The surface this binder covers is a mostly helical stretch near the N-terminus of the target sequence, which comes from a Fis family transcriptional regulator of Burkholderia. One helix presents leucines among polar and charged side chains, then leads through a tyrosine-bearing loop into a second helix. The binder is a 72-residue minibinder with three helices.

Target sequence: MLLPLPAAVAQTASLQNHLALETLRHGYGASTQVSFLFRAVFLTYLLRDRVKDCCGIETFRNAEAALYRCTRRAADDGVWLLPEADIHDLMLILAVHDRQLASVPTHAHDAARATVLRYATGNEPSPIPQADANIPAPGG

Starting design: MLRERLRREFREALREVFDYLKKNGNPERAEAIFDFLDGIYEKALKNPETSDEDLEEFTEKFVRIMRRFLRR

A model of the two together, with the target as the first chain:
């Protein structure tokens, strides 16, 4: 029961995540790319204890806030862009997630994915603890 | 000319990813991923504010990411 994801599955998820970030970095994205990155951030957080040297909580909070700002900016001017200042923490998270995709057992990924889906479709707040519970829900 | 070459370079790399995923994964998921990535690139091509230089840089980085995936 310690089998990781099949290589093709792990590599596909990694590809989608890194391409979503690059697409938003250039302003060519839409809400879909932001949604992929929210999912990646949440999955990385939920699996944080399954790999060594995971990011600290502030990296996750910064990444989540950056994605909310991206959504709010797009609502104001129609451009889905992550400015360069917001890229670093997302890159760190995607690097950690790549290690999780390569090493974490399939059942743990399945459980984390189910949890993310429950948050996405339910009334539960973000799985990442907030310093201020008044932060609005994402617009997208 | 330039945009046609860049689109061909993108489609070649995308085809390599598609073939890999079809052979080594789920064919239905491979088709969905192909359509998704192709859609992103077409959106960049259709954006009237995209300069040739921006498109070339984007194409290079996108292709590099896709080919890194193939090298594991």
């Amino acid at each position: 029961m310690l089998l990781p994801l099949p290589a093709a599955v792990a590599q596909t998820a990694s590809l989608q995540n890194h391409l979503a970030l690059e697409t938003l970095r250039h302003g060519y994205g839409a809400s879909t790319q932001v949604s992929f990155l929210f999912r990646a951030v949440f999955l990385t957080y939920l699996l944080r204890d399954r790999v060594k040297d995971c990011c600290g909580i502030e990296t996750f909070r910064n990444a989540e806030a950056a994605l909310y700002r991206c959504t709010r900016r797009a609502a104001d001017d129609g451009v889905w862009l992550l400015p360069e200042a917001d890229i670093h923490d997302l890159m760190l998270i995607l690097a950690v997630h790549d290690r999780q995709l390569a090493s974490v057992p399939t059942h743990a990924h399945d459980a984390a994915r189910a949890t993310v889906l429950r948050y996405a479709t339910g009334n539960e707040p973000s799985p990442i603890p907030q310093a201020d519970a008044n932060i609005p829900a994402p617009g997208g | 000319m330039l945009r046609e070459r860049l689109r061909r370079e993108f489609r070649e790399a995308l085809r390599e990813v598609f073939d890999y995923l079809k052979k080594n994964g789920n064919p239905e998921r491979a088709e969905a991923i192909f359509d998704f990535l192709d859609g992103i690139y077409e959106k960049a091509l259709k954006n009237p504010e995209t300069s040739d230089e921006d498109l070339e840089e984007f194409t290079e980085k996108f292709v590099r990411i896709m080919r890194r995936f193939l090298r594991r």

All structures and binding outcomes here are computed predictions, and none has been measured in an experiment.

At the start, binder Leu37, Phe62 and Ile65 gather around target Leu19. Binder Ile40 rests on target Thr23, while binder Ala44 and Phe58 meet target Tyr28. Toward one end of the site, binder Tyr20 and Phe69 reach target Gln11, and on the flank binder Phe36 lies against the target's second helix. A script picks the mutations, and each mutant is built on and compared with the working design, meaning the best one so far.

## Asn24→Leu

Asn24→Leu, in the binder's first helix, is predicted to be damaging. The asparagine only grazes target Ala8, and with leucine the model cannot place the binder confidently. So small an original contact does little to explain the loss. The starting sequence remains the working design.

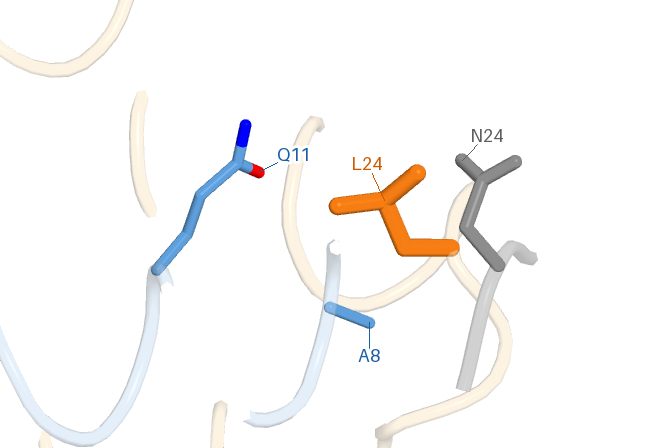
Asn24→Leu beside target Ala8 and Gln11, with the old side chain in gray, the new one in orange and target residues in blue. Only one of the repeated predictions is pictured each time, with dashes for its possible hydrogen bonds; the description keeps to bonds found in a majority of the models.

## Phe36→Leu/Lys43→Leu

The second-helix mutant Phe36→Leu/Lys43→Leu is less likely to bind, by the model. Binder Phe36 lies against target Thr32 and the target's own Phe36, and binder Lys43 hydrogen bonds to the backbone of target Gly29. Leucine offers less surface than the ring, and its side chain cannot make that bond. The mutant has no reliable placement, and either mutation could be responsible. Both are dropped.

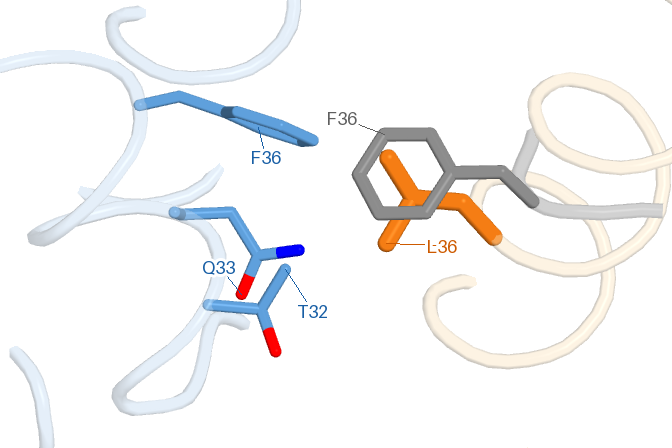
Binder Phe36→Leu with target Thr32, Gln33 and Phe36.

## Leu55→Phe

In the third helix, Leu55→Phe is predicted to be tolerated, with no gain. The leucine has no consistent contact with the target, so there may be little to lose. The model is unsure how this mutant docks, which leaves the role of the ring unknown. Leu55 stays.

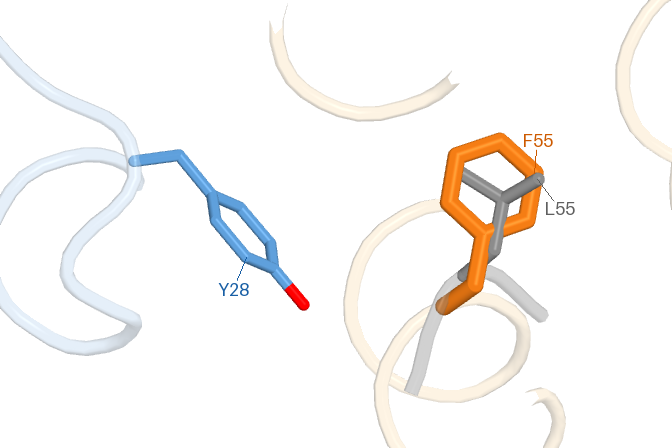
Leu55→Phe shown with target Tyr28.

## Phe36→Glu

Phe36→Glu is predicted to be strongly advantageous. The glutamate still lies against target Phe36 but gives up the ring's contact with target Thr32, and binder Arg29 gains a hydrogen bond to target Gln16. A plausible reading is that this flank, with target Thr32 and Gln33 nearby, suits a side chain whose carbon stem can touch a ring while its charged tip stays in polar surroundings. This mutant becomes the working design.

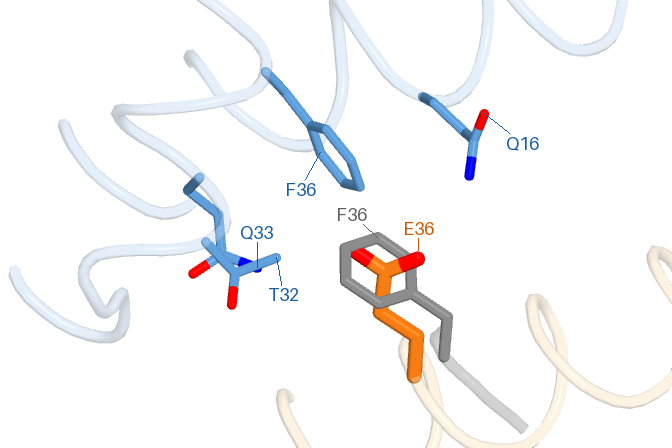
Binder Phe36→Glu with target Gln16, Thr32, Gln33 and Phe36.

## Ile40→Gln

The predicted effect of Ile40→Gln is large and negative. The isoleucine, in the second helix, sits against target Thr23, whereas the mutant has no dependable docking arrangement. Threonine has a methyl group that a hydrophobic neighbor can cover, and a flexible, polar amide is probably a poor substitute for that job. Ile40 is retained.

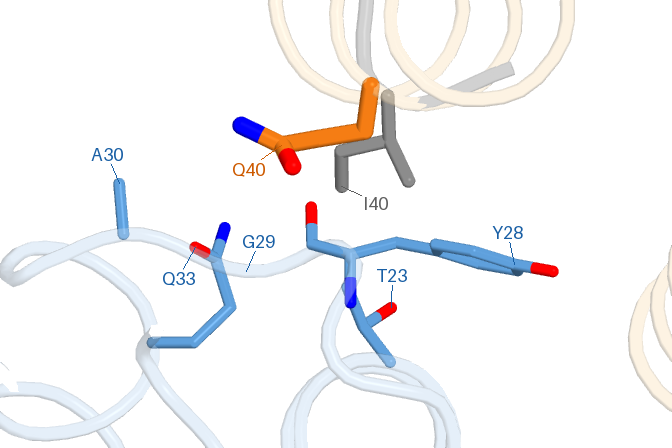
Ile40→Gln among target Thr23, Tyr28, Gly29, Ala30 and Gln33.

## Ile33→Lys

Ile33→Lys, earlier in the same helix, is predicted to be very harmful. The isoleucine leans on target Thr12 and Gln16, and with lysine the model no longer settles on a complex. Although both partners are polar, neither offers a negative charge, so tucking a lysine against them may strip it of water without compensation. The mutation is discarded.

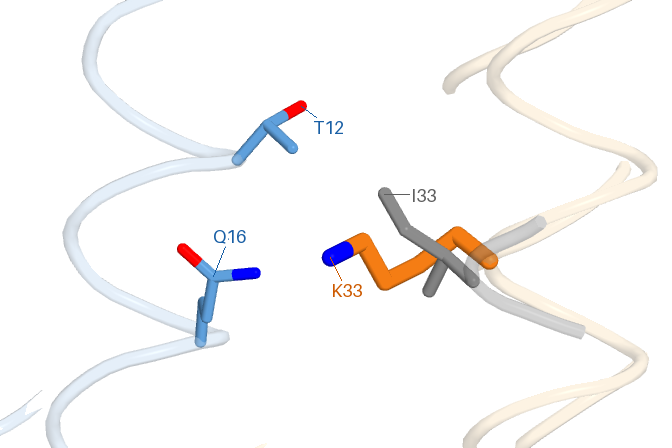
Ile33→Lys next to target Thr12 and Gln16.

## Ile40→Leu

With Ile40→Leu, the design is far less likely to bind, by the model. The side chain trades target Thr23 for target Gln33. The hydrogen bond from binder Arg29 to target Gln16 also goes, and target Tyr28 loses its contact with binder Lys43 and its hydrogen bond with binder Thr50.

Leucine is about as hydrophobic as isoleucine but branches one carbon farther from the backbone. Shape therefore seems to matter here, enough to disturb distant contacts. The working design keeps Ile40.

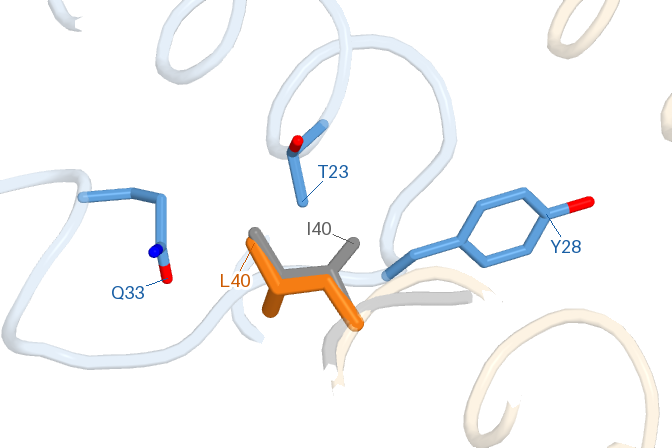
Ile40→Leu with target Thr23, Tyr28 and Gln33.

## Glu57→Asp

Glu57→Asp, in the third helix, is predicted to be helpful. The glutamate makes no lasting target contact, while the aspartate hydrogen bonds to target His26. Elsewhere, binder Met66 picks up target Leu19, and binder Glu36 loses touch with target Phe36.

The shorter side chain may hold its carboxylate in a better position for the histidine. It also comes close to the like charge of target Glu22, a cost that is apparently outweighed. Asp57 is carried forward.

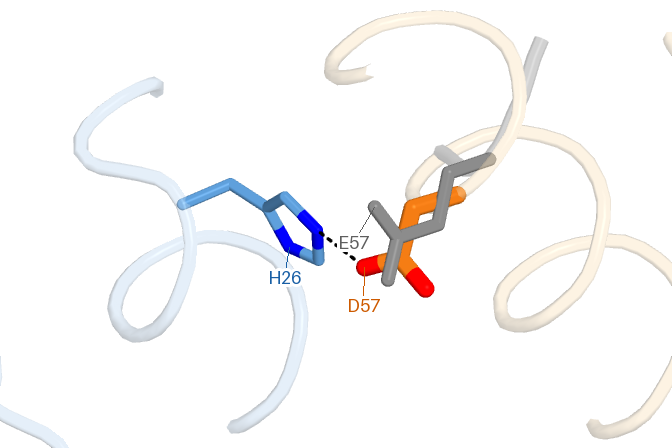
Glu57→Asp beside target His26.

## Arg72→Asp

At the binder's C-terminus, Arg72→Asp has a negative predicted effect. Both side chains merely brush target Gln11, so the contacts do not explain it. Negative charge is generally unfavorable at the C-terminal end of a helix, which is one possible cause. Arg72 stays.

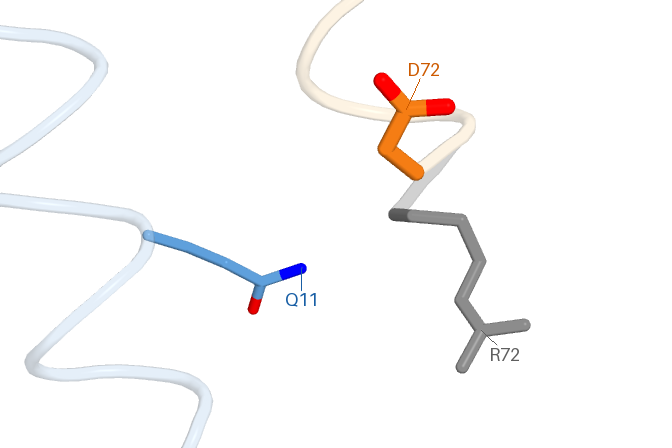
Arg72→Asp near target Gln11.

## Phe62→Leu

Phe62→Leu makes the design more likely to bind, by the model. The third-helix phenylalanine touches target Leu19 and Glu22, and leucine keeps only the latter. Binder Phe58 now reaches target Thr23, while binder Met66 leaves target Leu19 and binder Thr50 loses its hydrogen bond to target Tyr28.

The smaller side chain may let the helix settle so that Phe58 fits better, a benefit that could outweigh the lost contacts. Leu62 joins the working design.

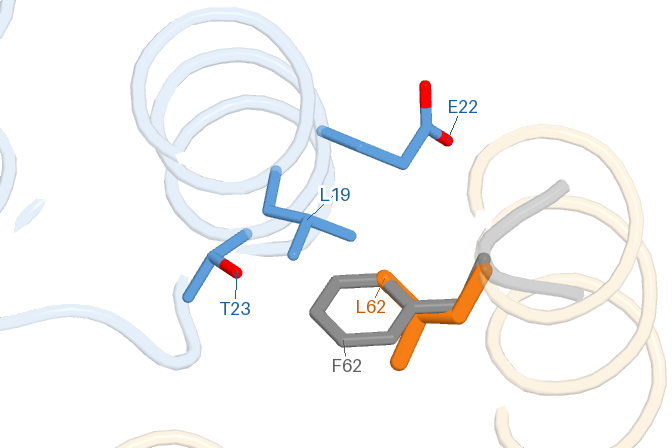
Phe62→Leu with target Leu19, Glu22 and Thr23.

## Asn26→Phe

Asn26→Phe is predicted to be harmless but no improvement. In the loop after the binder's first helix, the asparagine has no regular partner on the target. The phenylalanine covers target Ala8 and Val9, and binder Arg29 gains contact with target Thr12. Any benefit from that hydrophobic patch may be offset by losing asparagine, which often suits turns. The mutation is not kept.

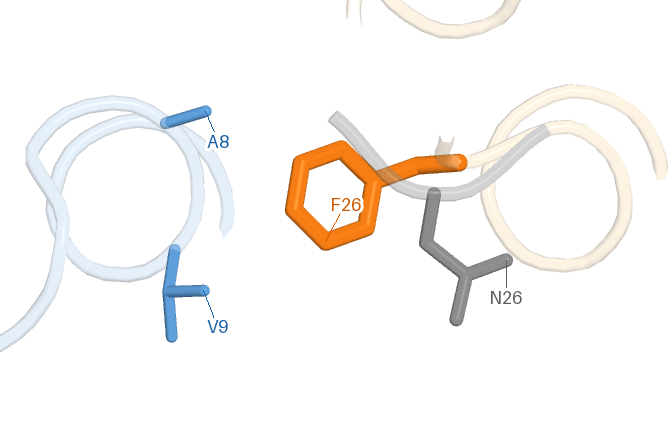
Asn26→Phe beside target Ala8 and Val9.

## Phe69→Tyr

Late in the third helix, Phe69→Tyr has an essentially neutral predicted effect. Tyrosine preserves the ring's contacts with target Gln11 and Leu15, touches target Ser14, and hydrogen bonds to that serine and to the backbone of Leu15. Binder Arg29 also meets target Thr12. The new bonds may only repay the cost of taking the hydroxyl out of water. The working design is unchanged.

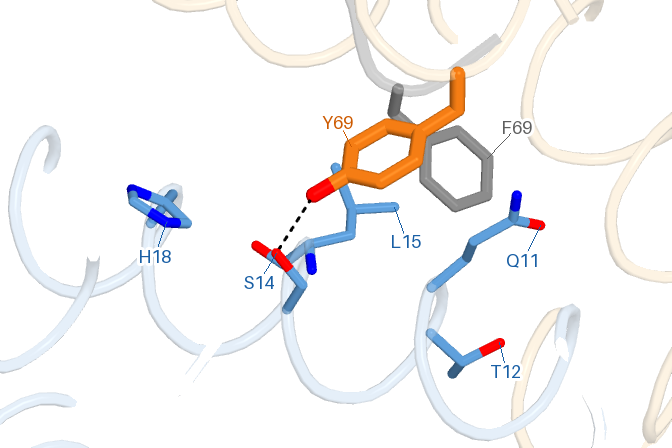
Phe69→Tyr among target Gln11, Thr12, Ser14, Leu15 and His18.

## Ile65→Thr

Ile65→Thr is predicted to be severely damaging. From the third helix, isoleucine spans target His18, Leu19 and Glu22, while threonine reaches only the histidine and leucine. Binder Leu62 and Asp57 also draw away from target Glu22, binder Lys61 meets target His26, and binder Arg29 approaches the like charge of target Arg39.

A smaller, more polar residue probably underfills this central spot and lets the interface shift. Ile65 is retained.

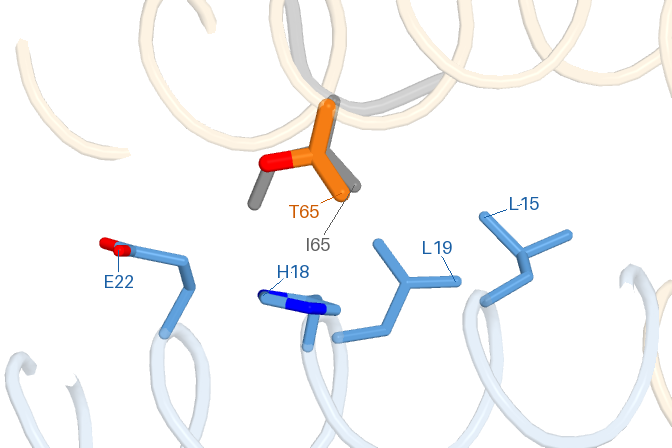
Ile65→Thr with target Leu15, His18, Leu19 and Glu22.

## Phe58→Ser/Leu62→Arg

The mutant Phe58→Ser/Leu62→Arg is much less likely to bind, by the model. Binder Phe58 covers target Thr23, His26 and Tyr28, and binder Leu62 adjoins target Glu22. Serine removes the broad ring, and arginine brings a bulky charged group into the middle of the interface. It could in principle pair with that glutamate, but no trustworthy complex emerges. The effects cannot be separated, and neither mutation is kept.

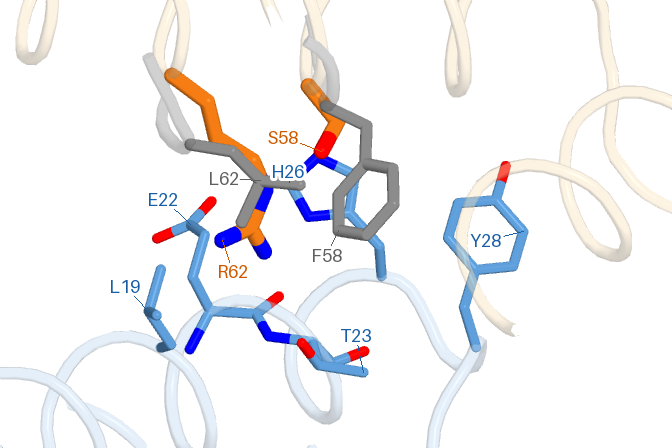
Phe58→Ser/Leu62→Arg laid onto the earlier design's pose, with target Leu19, Glu22, Thr23, His26 and Tyr28.

## Ile40→Pro

Ile40→Pro is predicted to be harmful. In the current working design, the isoleucine touches target Thr23 and Tyr28, and proline holds only the threonine. Binder Glu36 switches its hydrogen bond from target Gln33 to Gln16, binder Thr50 bonds to target Tyr28, and binder Arg29 meets target Thr12.

Proline lacks a backbone NH and may distort the second helix, which would fit this rearrangement. Ile40 stays.

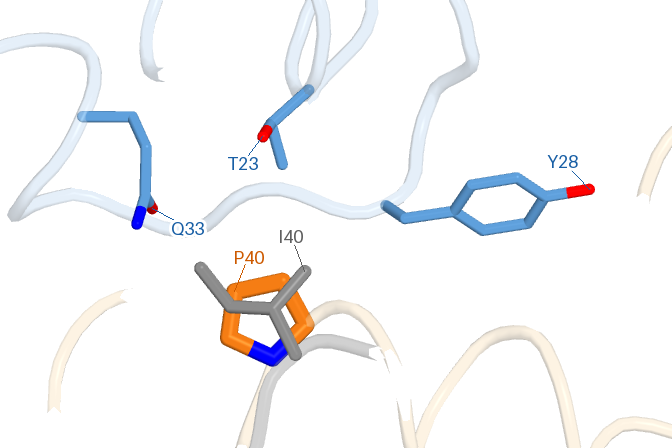
Ile40→Pro with target Thr23, Tyr28 and Gln33.

## Lys61→Ile

For Lys61→Ile, in the third helix, the predicted effect is strongly negative. Isoleucine keeps the lysine's contact with target Glu22 and adds target His26. However, binder Asp57 loses its hydrogen bond to that histidine, and both it and binder Leu62 move away from target Glu22.

The branched side chain may crowd out Asp57. Lysine, which forms a salt bridge with target Glu22 in the starting design, may also ease repulsion between the nearby acids. The mutation is discarded.

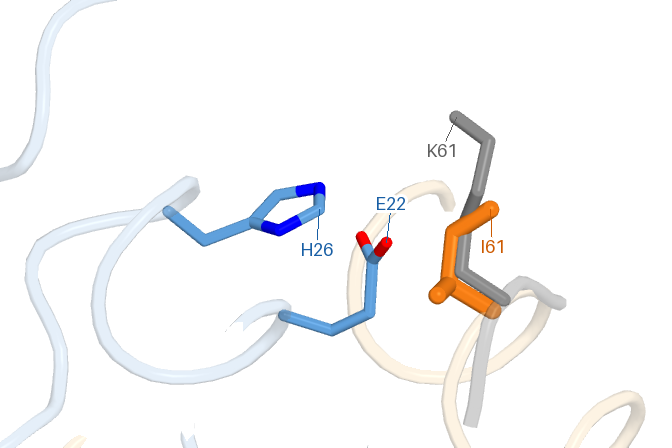
Lys61→Ile beside target Glu22 and His26.

## Glu36→Leu

Glu36→Leu leaves the design less likely to bind, by the model. At this stage the glutamate hydrogen bonds to target Gln33 and touches target Phe36. Leucine lies against target Thr32 and Phe36, much as the original phenylalanine does, and binder Arg29 gains target Thr12. Hydrophobic contact apparently does not make up for the polar interaction on this flank, and Glu36 is retained.

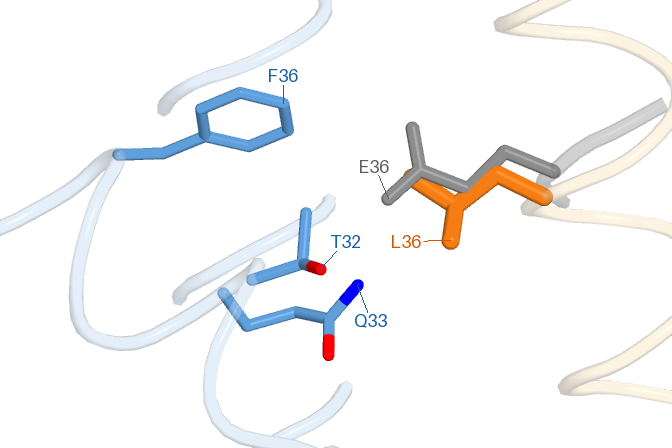
Binder Glu36→Leu with target Thr32, Gln33 and Phe36.

## Asn24→Leu/Phe69→Tyr

Together, Asn24→Leu/Phe69→Tyr are predicted to be advantageous. Leucine makes a full contact with target Ala8, which asparagine only skims. Tyrosine keeps target Gln11 and Leu15, adds target Ser14, and hydrogen bonds to the serine's side chain and to the backbone of Ser14 and Leu15. Binder Arg29 gains target Thr12, though it also nears the positive charge of target Arg39.

Tyr69 alone is neutral in this same background, which suggests that Leu24 contributes. Yet Leu24 alone is tried only in the starting design, where it is predicted to be damaging. Its value could depend on the tyrosine, the intervening mutations or both. The pair is carried forward.

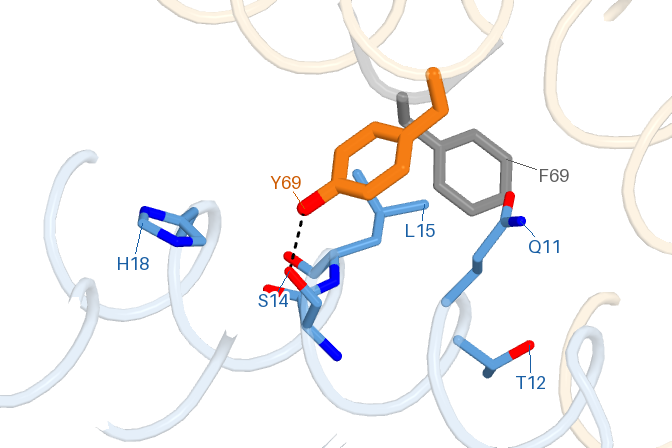
Phe69→Tyr in the paired mutant, with target Gln11, Thr12, Ser14, Leu15 and His18.

## Glu16→Leu

Glu16→Leu, in the first helix, is predicted to be tolerated, leaving the outlook about the same. Neither side chain makes a persistent target contact, which probably explains the indifference. Binder Arg29 moves away from target Arg39 without evident benefit. Glu16 stays.

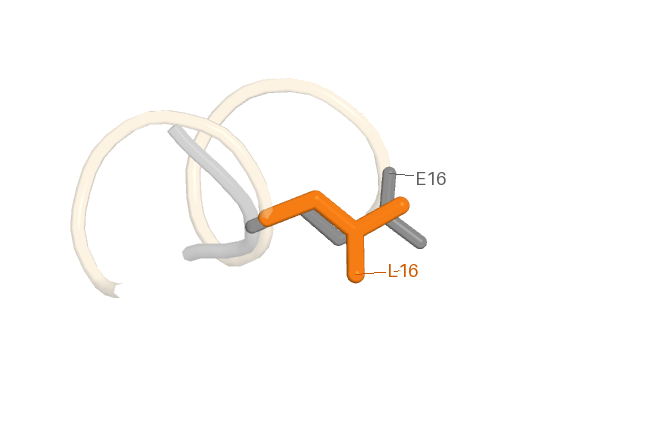
Glu16→Leu, with no target residue close enough to be drawn.

## The resulting design

The best design overall carries Asn24→Leu/Phe36→Glu/Glu57→Asp/Phe62→Leu/Phe69→Tyr. By the model, it is far more likely to bind than the starting design, and its interface is predicted with confidence.

Final sequence: MLRERLRREFREALREVFDYLKKLGNPERAEAIFDELDGIYEKALKNPETSDEDLEDFTEKLVRIMRRYLRR

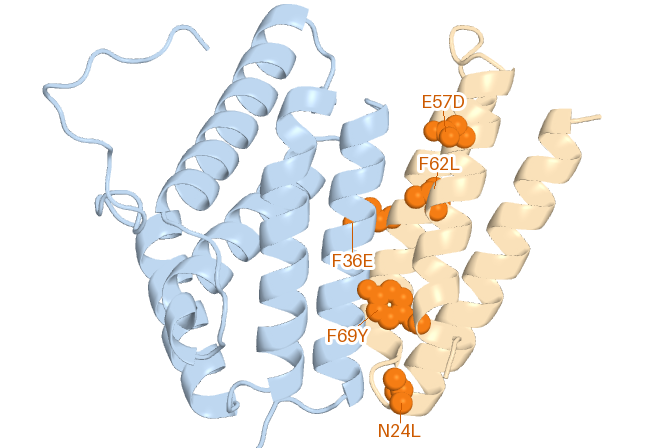
The whole final complex, with the target in pale blue, the binder in pale orange and the side chains that differ from the start as orange spheres.

## What this target wants

The predictions favor a closely fitted hydrophobic center. Binder Ile40 covers target Thr23 and Tyr28, binder Ile65 spans target His18, Leu19 and Glu22, and binder Ile33 meets target Gln16. At binder position 62, leucine is preferred to phenylalanine. Binder Phe58 appears to supply a useful ring over target Thr23, His26 and Tyr28, although it is never changed alone. Binder Tyr20, Leu37 and Ala44 also line the interface, but their preferences are untested.

Around that center, the model favors polar side chains: binder Glu36 facing target Gln33, the short Asp57 facing target His26, and Lys61 beside target Glu22, with binder Arg29 bonding to target Gln16. Toward the target's N-terminus, it favors binder Leu24 and Tyr69 in combination, the leucine against target Ala8 and the tyrosine bonding to target Ser14 and the Leu15 backbone.

The predictions argue against lysine at binder position 33, threonine at 65, isoleucine at 61, aspartate at 72, and phenylalanine or leucine at 36. At position 40, they disfavor glutamine, proline and even the closely related leucine. The hydrophobic replacements at binder positions 16, 26 and 55, outside the main contact patch, bring no predicted gain.